A three-helix minibinder on an archaeal DNA-repair methyltransferase

The most distinctive residue of this site is an arginine on the target, the last member of a Pro-Cys-His-Arg motif. It sits beside a greasy loop of valines and proline, so a binder has to satisfy a positive charge and a hydrophobic patch almost in the same place. The target is a methylated-DNA–[protein]-cysteine S-methyltransferase from Nitrososphaerota archaeon, a family that repairs alkylated DNA by moving the alkyl group onto the cysteine of that motif. The binder is a 68-residue minibinder. Every structure and every verdict on binding below is computed, not measured at the bench.

Target sequence: MKNETLSEAVYRLVSQIPEGKVSTYGTLARELKVPKASRAIGSILRANPHPIVVPCHRVVMSDGQLGGYGGREGVGRKAALLRREGVKITKGKIDLGRYLFKGD

Starting design: QSWREILEEIRRKSKNARERRERARRTIIEKLLENKDDPAAHKEYRKLFEVIMEEAEALEKEEEAAAQ

The two are predicted to dock like this:
Amino acid sequence: MKNETLSEAVYRLVSQIPEGKVSTYGTLARELKVPKASRAIGSILRANPHPIVVPCHRVVMSDGQLGGYGGREGVGRKAALLRREGVKITKGKIDLGRYLFKGD
Amino acid sequence: QSWREILEEIRRKSKNARERRERARRTIIEKLLENKDDPAAHKEYRKLFEVIMEEAEALEKEEEAAAQ
């Protein structure tokens, strides 16, 4: 049985999200079997020690809003990264029906 | 597993720039998590990741040229 922390599981799972797709804090929480831990997952991603490797910008709010990424300027950078990957953002929201990664 | 072995495996198992970037990301996060208490190893694996990402960028340019 694998003994990994919640943080390690989050970083591993987020690193599987491909370019052009996103996940949400709630989706990650449910996949990790801690469905009430969405806020903790947000904190874990903010504390990410491997920001170049773990693509935290691919994790968004459950309503498709971008959410935080290092404050106001970080939201702009998050949007730029997602757009470069082919994700369309309209009025600060992403169409999750189109872009949500479903764990292939 | 050495730097060269990791790099060669990623080259062999990835067919295009996108696959190379995705495989690199998954491979390097595993190495970082396996070596969580080793800052020197983290530094080396981040450097390896950067090398792989630069190769993927070059490969992508070749792919774009070939598509013309």
């Amino acid at each position: 049985m694998k003994n990994e922390t919640l943080s390690e599981a989050v970083y591993r799972l987020v690193s599987q999200i491909p370019e052009g797709k996103v996940s949400t804090y709630g989706t990650l929480a449910r996949e990790l079997k801690v469905p009430k831990a969405s806020r903790a997952i947000g904190s874990i991603l903010r504390a990410n020690p491997h920001p170049i490797v773990v693509p935290c910008h691919r994790v968004v709010m459950s309503d498709g809003q971008l959410g935080g990424y290092g404050g106001r300027e970080g939201v702009g950078r998050k949007a730029a990264l997602l757009r470069r990957e082919g994700v369309k953002i309209t009025k600060g929201k992403i169409d999750l029906g189109r872009y949500l990664f479903k764990g292939d | 597993q050495s730097w060269r072995e990791i790099l060669e495996e990623i080259r062999r198992k990835s067919k295009n720039a996108r696959e190379r970037r995705e495989r690199a990301r998954r491979t390097i996060i595993e190495k970082l998590l396996e070596n969580k208490d080793d800052p020197a190893a983290h530094k080396e694996y981040r450097k390896l990741f950067e090398v792989i990402m630069e190769e993927a960028e070059a490969l992508e340019k070749e792919e774009e040229a070939a598509a013309q």

The arginine is Arg58 of the target, and the loop beside it runs through Ile52, Val53, Val54 and Pro55. Nearby lie two other surfaces: a helix displaying Glu8, Tyr11, Arg12, Ser15 and Gln16, and a turn made of Pro18, Glu19 and Gly20. The starting binder meets all of this mainly with its second helix. At one end, binder Arg18 and Arg21 pair with the target's Glu19. In the middle, binder Arg25 reaches the valine loop, and Ile28, Ile29, Leu32 and Leu33 supply hydrophobic contact. Binder Glu30 pairs with the target's Arg12, and Lys36, in the loop after the helix, pairs with Glu8. Helix 3 adds Phe49, which rests against Ile52 and Val53.

Each round makes one or more substitutions in the best design so far, called the incumbent. A variant replaces the incumbent only if its predicted interface is better.

Round 1 tests Arg25Gln + Arg26Lys + Leu33Ile, all in helix 2. In the starting design, Arg25 packs against the target's Ser15, Val53 and Pro55 and hydrogen-bonds to the backbone of Ile52 and Val53, though its charge lies close to the like charge of Arg58. Arg26 packs on Gln16 and hydrogen-bonds to its backbone, while Leu33 packs on Glu8 and Arg12. The triple variant scores below the incumbent, which stays. Gln25 keeps only glancing contact with the loop, Lys26 keeps the packing on Gln16 but not the hydrogen bond, and Ile33 holds both of its neighbors. The lost hydrogen bonds at 25 and 26 probably matter, though the three changes can't be separated.

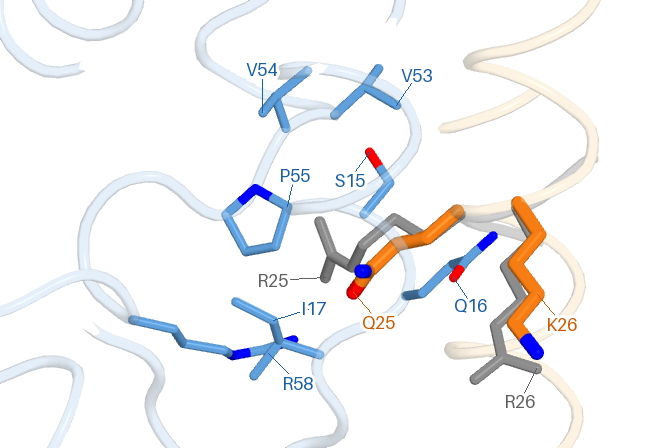
Arg25Gln and Arg26Lys near the target's Ser15, Gln16, Val53, Pro55 and Arg58, with the old side chains in gray, the new ones in orange and the target's residues in blue. These views use one predicted model apiece and draw its polar contacts as dashes; the text goes by what most predictions agree on, which may be fewer bonds.

Round 2 returns to the starting design with Arg25Glu + Leu33Gln + Lys36Arg. The first reverses the charge facing Arg58, the second puts a polar amide where leucine touches Glu8 and Arg12, and the third keeps the positive charge that pairs with Glu8. The modelled interface deteriorates badly, and the incumbent is kept. The model finds no reliable placement for this variant, so there are no new contacts to read. An acid facing Arg58 might look attractive on charge alone, but here it comes with two other changes, and the contacts can't say which one does the harm.

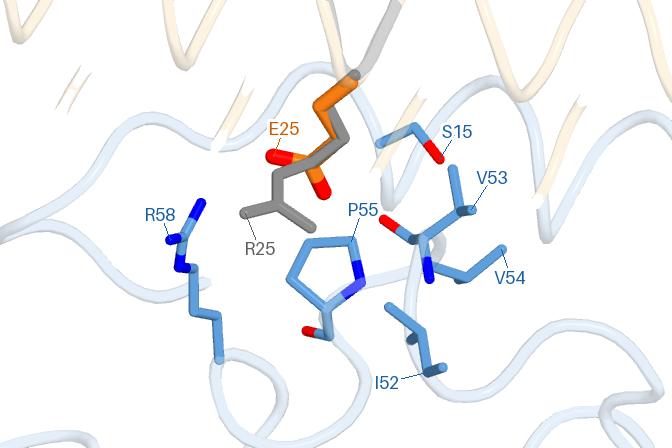
Arg25Glu, with the variant laid onto the earlier design's pose, near the target's Ser15, Ile52, Val53, Pro55 and Arg58.

Round 3 makes a single substitution, Leu33Pro. Leu33 sits toward the end of helix 2, against the target's Glu8 and Arg12. The change is predicted to be severely damaging, and the incumbent stands. The binder again has no dependable modelled position. Proline fits poorly inside a helix, so the likely problem is the helix itself as much as the lost leucine.

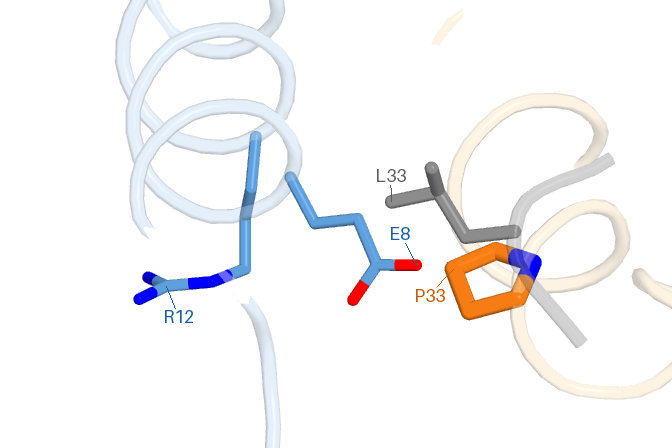
Leu33Pro near the target's Glu8 and Arg12.

Round 4 combines Arg25Ile + Leu32Asn + His42Trp. Arg25 has the loop contacts already described, Leu32 packs on the target's His50 and Val53, and His42, in helix 3, only grazes His50. By the score the variant is far inferior, and nothing is carried forward. No trustworthy pose emerges. One plausible contributor is the swap of polarity: position 25 loses its hydrogen-bonding group while position 32 loses its greasy one. The share of each substitution remains unknown.

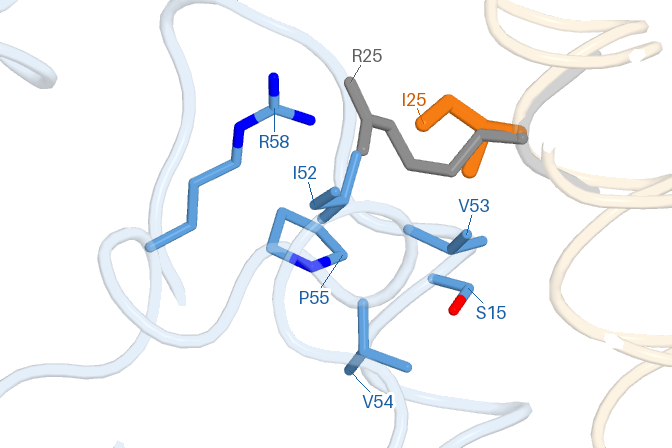
Arg25Ile, with the variant laid onto the earlier design's pose, near the target's Ser15, Ile52, Val53, Pro55 and Arg58.

Round 5 goes back to position 33 with Leu33Val alone. This is a mild change on paper: still hydrophobic, one carbon shorter, and facing the same Glu8 and Arg12. The variant is nevertheless expected to be a much weaker binder, so leucine stays. The model can't place it with confidence. Valine's smaller size may leave the contact underfilled, but so large a drop from so small a change is not really explained by the contacts.

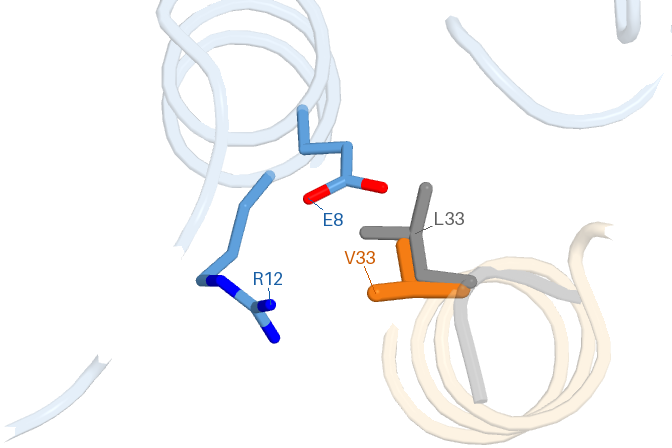
Leu33Val, with the variant laid onto the earlier design's pose, near the target's Glu8 and Arg12.

Round 6 tests Ile29Leu, also alone. Ile29 lies mid-helix and packs on the target's Tyr11, Ser15, Val53 and Val54. The substitution is predicted to be tolerated, with a score about level with the incumbent's, and it is not adopted. Leu29 still packs on Tyr11 and Val54 but gives up Ser15 and Val53. Around it, Arg25 loses its packing on Ser15, Arg26 its hydrogen bond to the backbone of Gln16, and Ile28 its packing on Val53. The two side chains are equal in size and greasiness, which probably accounts for the even result.

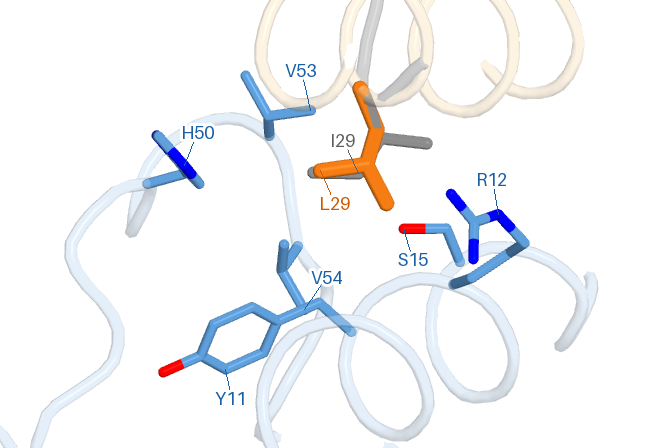
Ile29Leu near the target's Tyr11, Ser15, Val53 and Val54.

Round 7 trims the neighboring residue with Ile28Val. Ile28 has a single partner, the target's Val53. The modelled interface neither gains nor loses noticeably, and the incumbent keeps its isoleucine. Val28 still packs on Val53, and a slightly smaller hydrophobic side chain seems enough for this one contact.

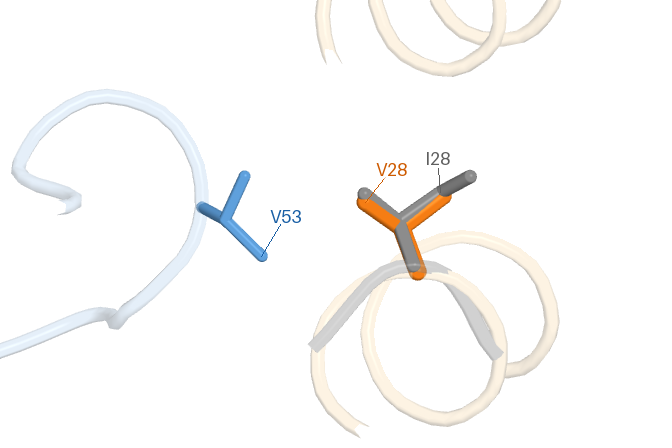
Ile28Val near the target's Val53.

Round 8 replaces three contact residues at once: Arg18Leu + Glu30Met + Phe49Met. Arg18 forms a salt bridge with the target's Glu19 and hydrogen-bonds to its backbone, Glu30 forms a salt bridge with Arg12, and Phe49 packs on Ile52 and Val53. The set scores far below the incumbent and is dropped. All three new side chains still touch their old neighbors, and binder Glu50 even gains contact with Ile52. Both salt bridges are gone, however, as are the backbone hydrogen bonds from Glu22 and Arg26 and the packing of Ile29 on Val54. The loss of charge pairing is a reasonable suspect, with the three substitutions still entangled.

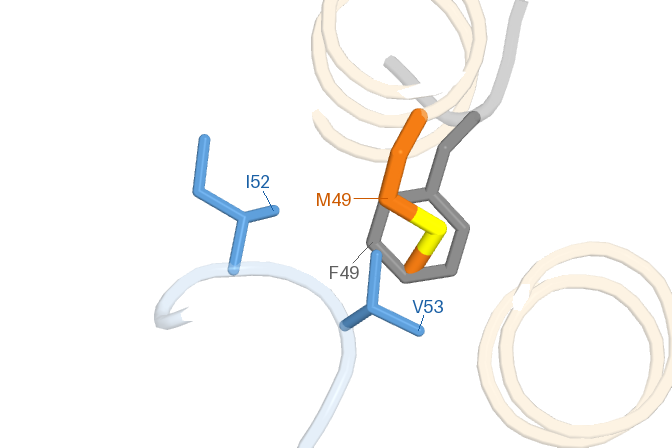
Phe49Met near the target's Ile52 and Val53.

Round 9 tries Arg18Thr + Glu22Phe + Arg25Tyr along the first half of helix 2. Glu22, not changed until now, packs on the target's Pro18 and hydrogen-bonds to the backbone of Glu19; Arg18 and Arg25 have the roles already given. The combination is predicted to be strongly damaging, and the incumbent remains. There is no reliable pose to inspect. Two bulky aromatic rings replace charged, hydrogen-bonding side chains here, which may suit this polar stretch poorly, though no single change can be blamed.

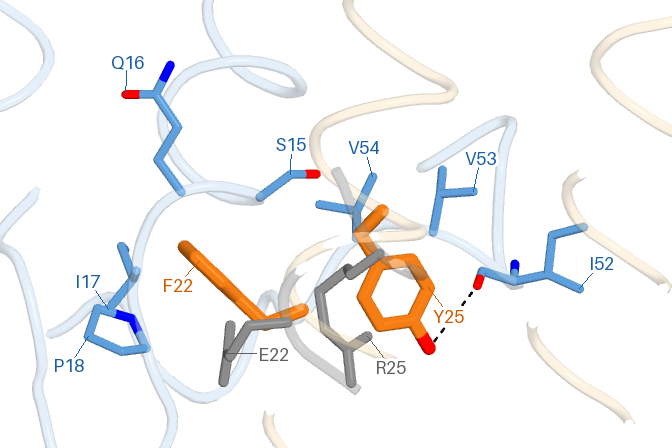
Glu22Phe and Arg25Tyr near the target's Ser15, Gln16, Pro18, Ile52 and Val53.

Round 10 combines Glu22Asn + Ile29Leu + Arg46His. The first removes a negative charge close to the target's Glu19, the second is the swap seen alone in round 6, and the third alters a helix 3 residue that barely reaches Pro49 and His50. The modelled interface improves greatly, and all three substitutions enter the new incumbent. Asn22 keeps both the packing on Pro18 and the hydrogen bond to the backbone of Glu19, His46 now packs on Ile52, and Arg18 adds a hydrogen bond to the backbone of Glu85. Some contacts disappear: Arg25 no longer packs on Ser15 or Val53, and Arg26 loses its backbone hydrogen bond. Relief of the repulsion between Glu22 and Glu19 is a likely contributor. Ile29Leu made little difference alone, but the gain can't be divided between the other two.

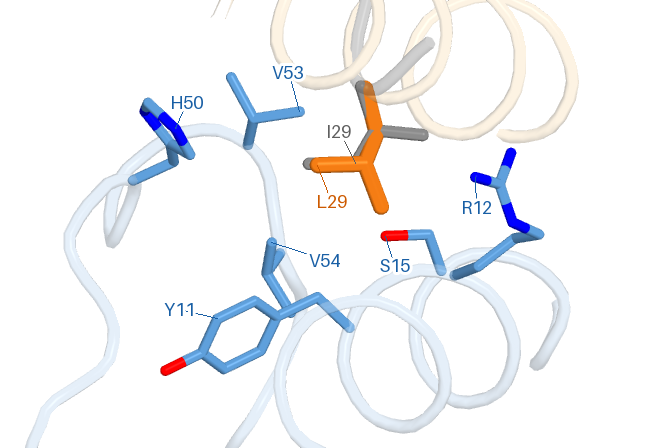
Ile29Leu near the target's Tyr11, Ser15, Val53 and Val54.

Round 11 starts from this new incumbent with Arg25Lys + Arg26Asn + Leu32Met. Arg25 now hydrogen-bonds to the backbone of Ile52 and Val53 and packs on Pro55, still near the like charge of Arg58; Arg26 packs on Gln16, and Leu32 on His50 and Val53. The variant is expected to be a much weaker binder and is set aside. The model moves the binder to a different pose, in which none of the three new side chains keeps lasting contact with the target. Lysine retains the positive charge near Arg58, which can't help, but the contacts don't show which substitution shifts the pose.

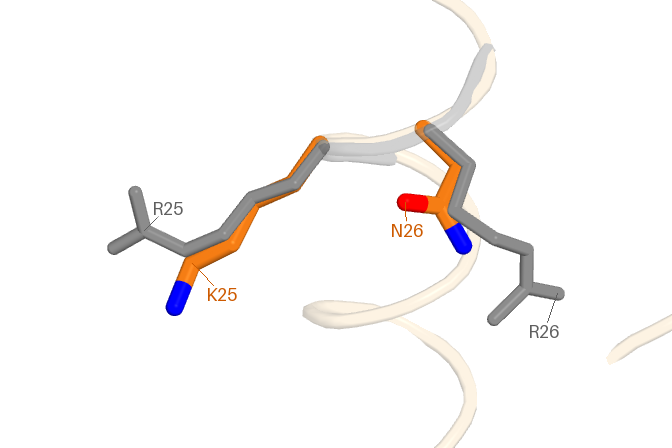
Arg25Lys and Arg26Asn, with the old binder laid onto the new pose and no target residue close enough to be drawn.

Round 12 changes position 25 alone, with Arg25Asn. The incumbent's arginine has the contacts just listed, including the uneasy closeness to Arg58. The variant is superior by the score, a plain gain, and becomes the incumbent. Asn25 keeps the hydrogen bonds to the backbone of Ile52 and Val53 and adds one to Arg58 itself. His46 gains packing on His50, while Leu32 loses Val53 and His42 loses its packing on His50. The likely reason is that a neutral, polar side chain replaces a like-charge clash with a hydrogen bond.

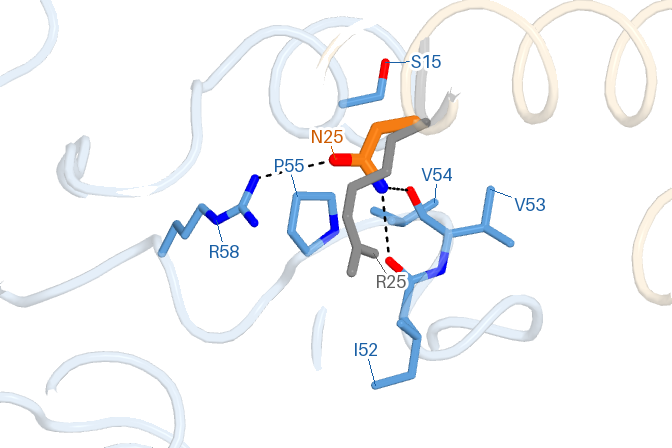
Arg25Asn near the target's Ser15, Ile52, Val53, Pro55 and Arg58.

Round 13 turns to the periphery with Trp3Pro + Arg20Met + His42Gln. Trp3, in helix 1, and Arg20, in helix 2, have no steady contact with the target, and His42 only brushes His50. Together they are predicted to be advantageous, again by a plain margin, and all three are carried forward. Yet the contacts hardly move: Pro3 and Met20 still touch nothing lasting, and Gln42 brushes His50 as before. The contacts do not explain the gain.

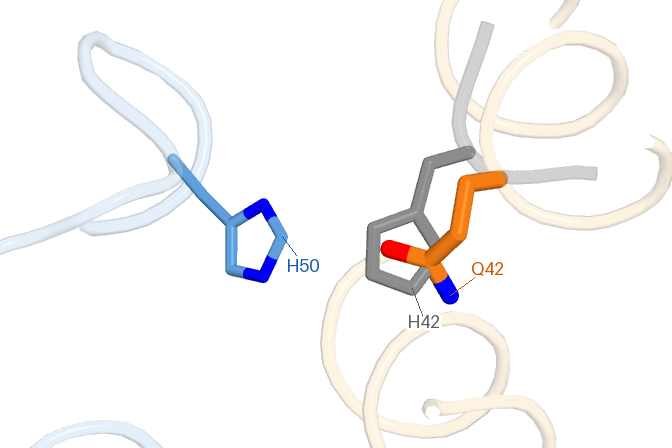
His42Gln near the target's His50.

Round 14 reshapes the core contact with Arg26Tyr + Leu29Phe + Leu32Met. Arg26 packs on the target's Gln16, Leu29 on Tyr11, Arg12, Ser15 and Val54, and Leu32 on His50. The triple variant is inferior by the score, and the incumbent holds. Tyr26 shifts its packing to Ser15, Phe29 keeps all its partners and adds His50, and Met32 packs on both His50 and Val53. In exchange, Leu33 loses Arg12, and His46 loses its hydrogen bond and packing with His50. Larger side chains may gain surface here at their neighbors' expense.

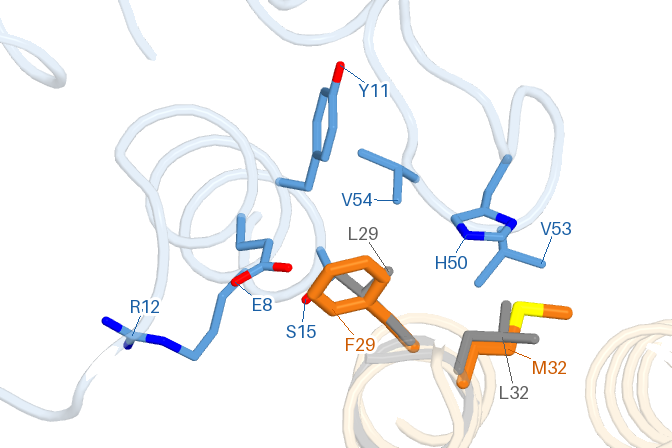
Leu29Phe and Leu32Met near the target's Tyr11, Ser15, His50, Val53 and Val54.

Round 15 puts a charge at the same central position with Leu29Lys alone. The leucine it replaces packs on Tyr11, Arg12, Ser15 and Val54. The modelled interface collapses in the score, and leucine is retained. The model gives no dependable placement. A positive charge in a largely greasy contact, with the target's Arg12 nearby, is a likely cause.

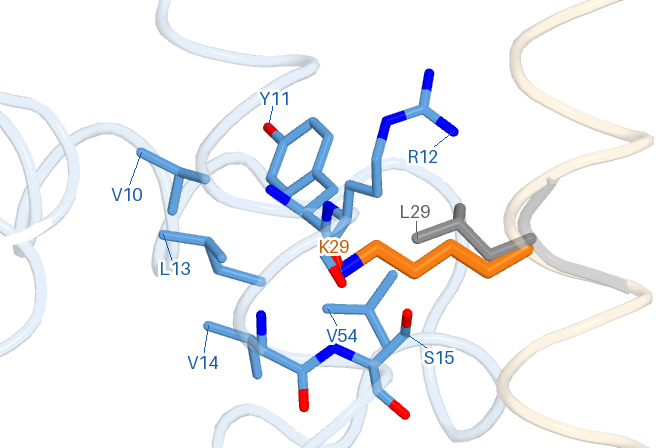
Leu29Lys, with the variant laid onto the earlier design's pose, near the target's Tyr11, Arg12, Ser15 and Val54.

Round 16 applies Arg18Gly + Asn25Thr + Leu32Val. Arg18 holds Glu19 by a salt bridge and reaches the backbone of both Glu19 and Glu85. Asn25 packs on Ser15 and Pro55 and hydrogen-bonds to Arg58 and to the backbone of Ile52 and Val53, while Leu32 packs on His50. The variant scores far below the incumbent, which is unchanged. Gly18 scarcely meets Glu19, although Arg21 gains some packing there. Thr25 keeps its packing but loses every hydrogen bond, and Val32 still packs on His50, as His46 no longer does. The lost polar contacts at 18 and 25 probably weigh most, without proof of either one's share.

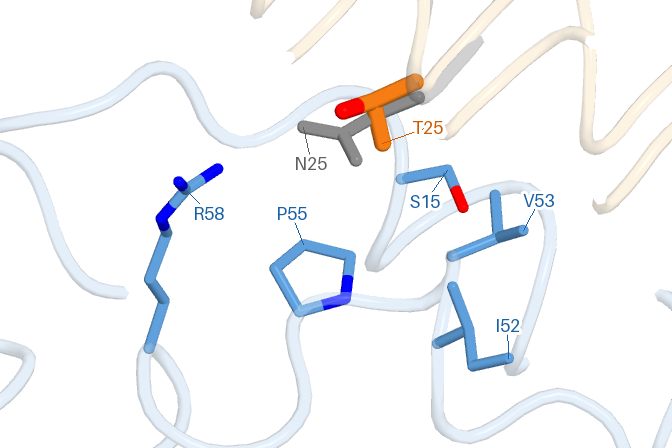
Asn25Thr near the target's Ser15, Ile52, Val53, Pro55 and Arg58.

Round 17 repeats Ile28Val, now in the improved background. Ile28 still packs only on Val53. The substitution is again predicted to be tolerated, with no real change in score, and isoleucine stays. Val28 makes the same contact, consistent with a spot that asks for a modest hydrophobic group and little more.

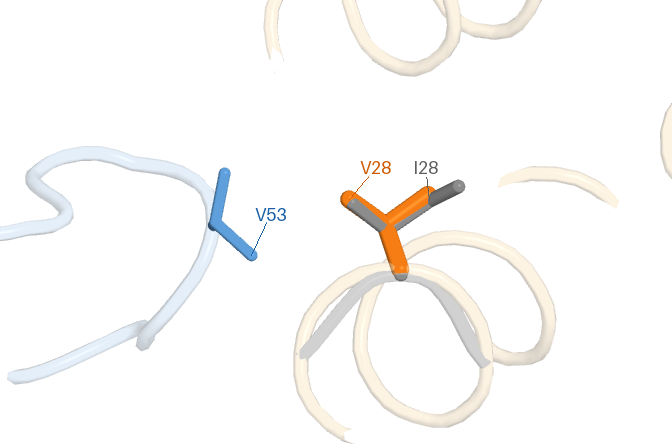
Ile28Val near the target's Val53.

Round 18 tests Asn22Val alone. Asn22 packs on the target's Pro18 and hydrogen-bonds to the backbone of Glu19. The change is predicted to be severely damaging, and asparagine is kept. The binder settles in a different modelled pose, where Val22 has no steady contact with the target. Valine is neutral like asparagine but its side chain cannot hydrogen-bond, which suggests that losing the charge is not enough and the polar group is needed too.

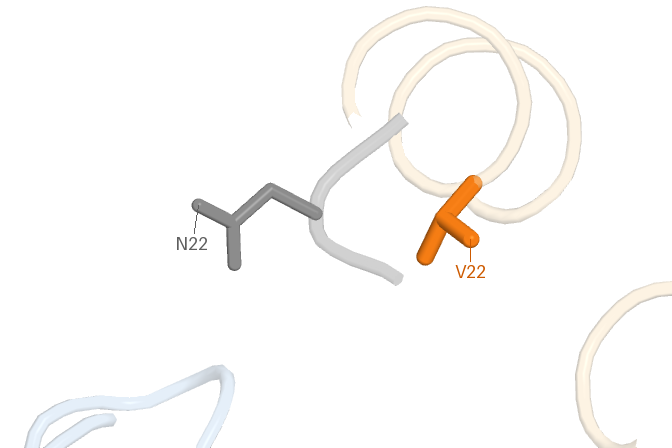
Asn22Val, with the old binder laid onto the new pose and no target residue close enough to be drawn.

The best design overall is therefore the one reached in round 13. It differs from the start by Trp3Pro, Arg20Met, Glu22Asn, Arg25Asn, Ile29Leu, His42Gln and Arg46His, and its predicted interface is far better than the starting one.

Final design: QSPREILEEIRRKSKNAREMRNRANRTILEKLLENKDDPAAQKEYHKLFEVIMEEAEALEKEEEAAAQ

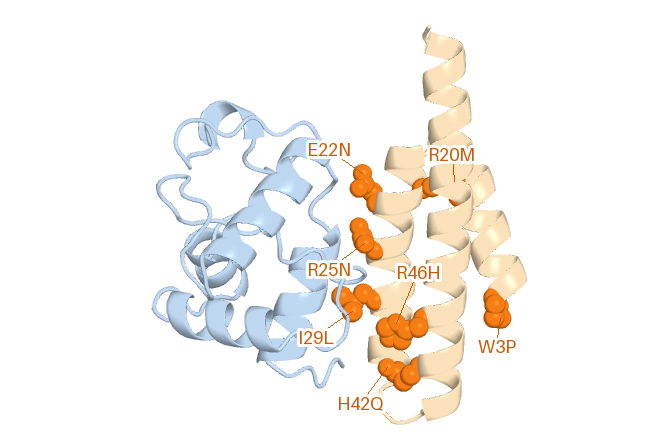
The whole final complex, with the target in pale blue, the binder in pale orange, and the side chains that differ from the start as orange spheres.

What does this target want from a binder? The predictions favor a second helix that is polar at one end and greasy toward the other. At position 18 they favor arginine, which answers the target's Glu19; leucine, threonine and glycine all came in poorly scoring sets, never alone. Position 22 wants a side chain that is neutral yet able to hydrogen-bond to the backbone of Glu19. Asparagine fits, while valine alone is predicted to be damaging.

Position 25, beside Arg58, is the most exacting. Asparagine is the only replacement for arginine that improves the prediction, and it does so alone. Glutamine, glutamate, lysine, isoleucine and tyrosine, and later threonine in place of asparagine, all sat in losing combinations, so polarity or charge alone is no guarantee.

Further along, positions 28 and 29 want medium-sized hydrophobic side chains. Isoleucine and valine are interchangeable at 28, as are isoleucine and leucine at 29, where lysine is predicted to be ruinous. Leucine is the safest choice at 33, since valine and proline each fail there alone, and it also looks best at 32, though only combinations tested that. Glu30, Lys36 and Phe49 make sensible contacts with Arg12, Glu8 and the Ile52–Val53 loop, and were changed only within losing sets. Histidine at 46 arrived in a winning set and now meets His50, but its own worth is untested.

The things to avoid, by these predictions, are a positive charge set against Arg58 when a hydrogen bond could replace it, a negative charge beside Glu19, a charge within the greasy middle of the helix, and proline near its end.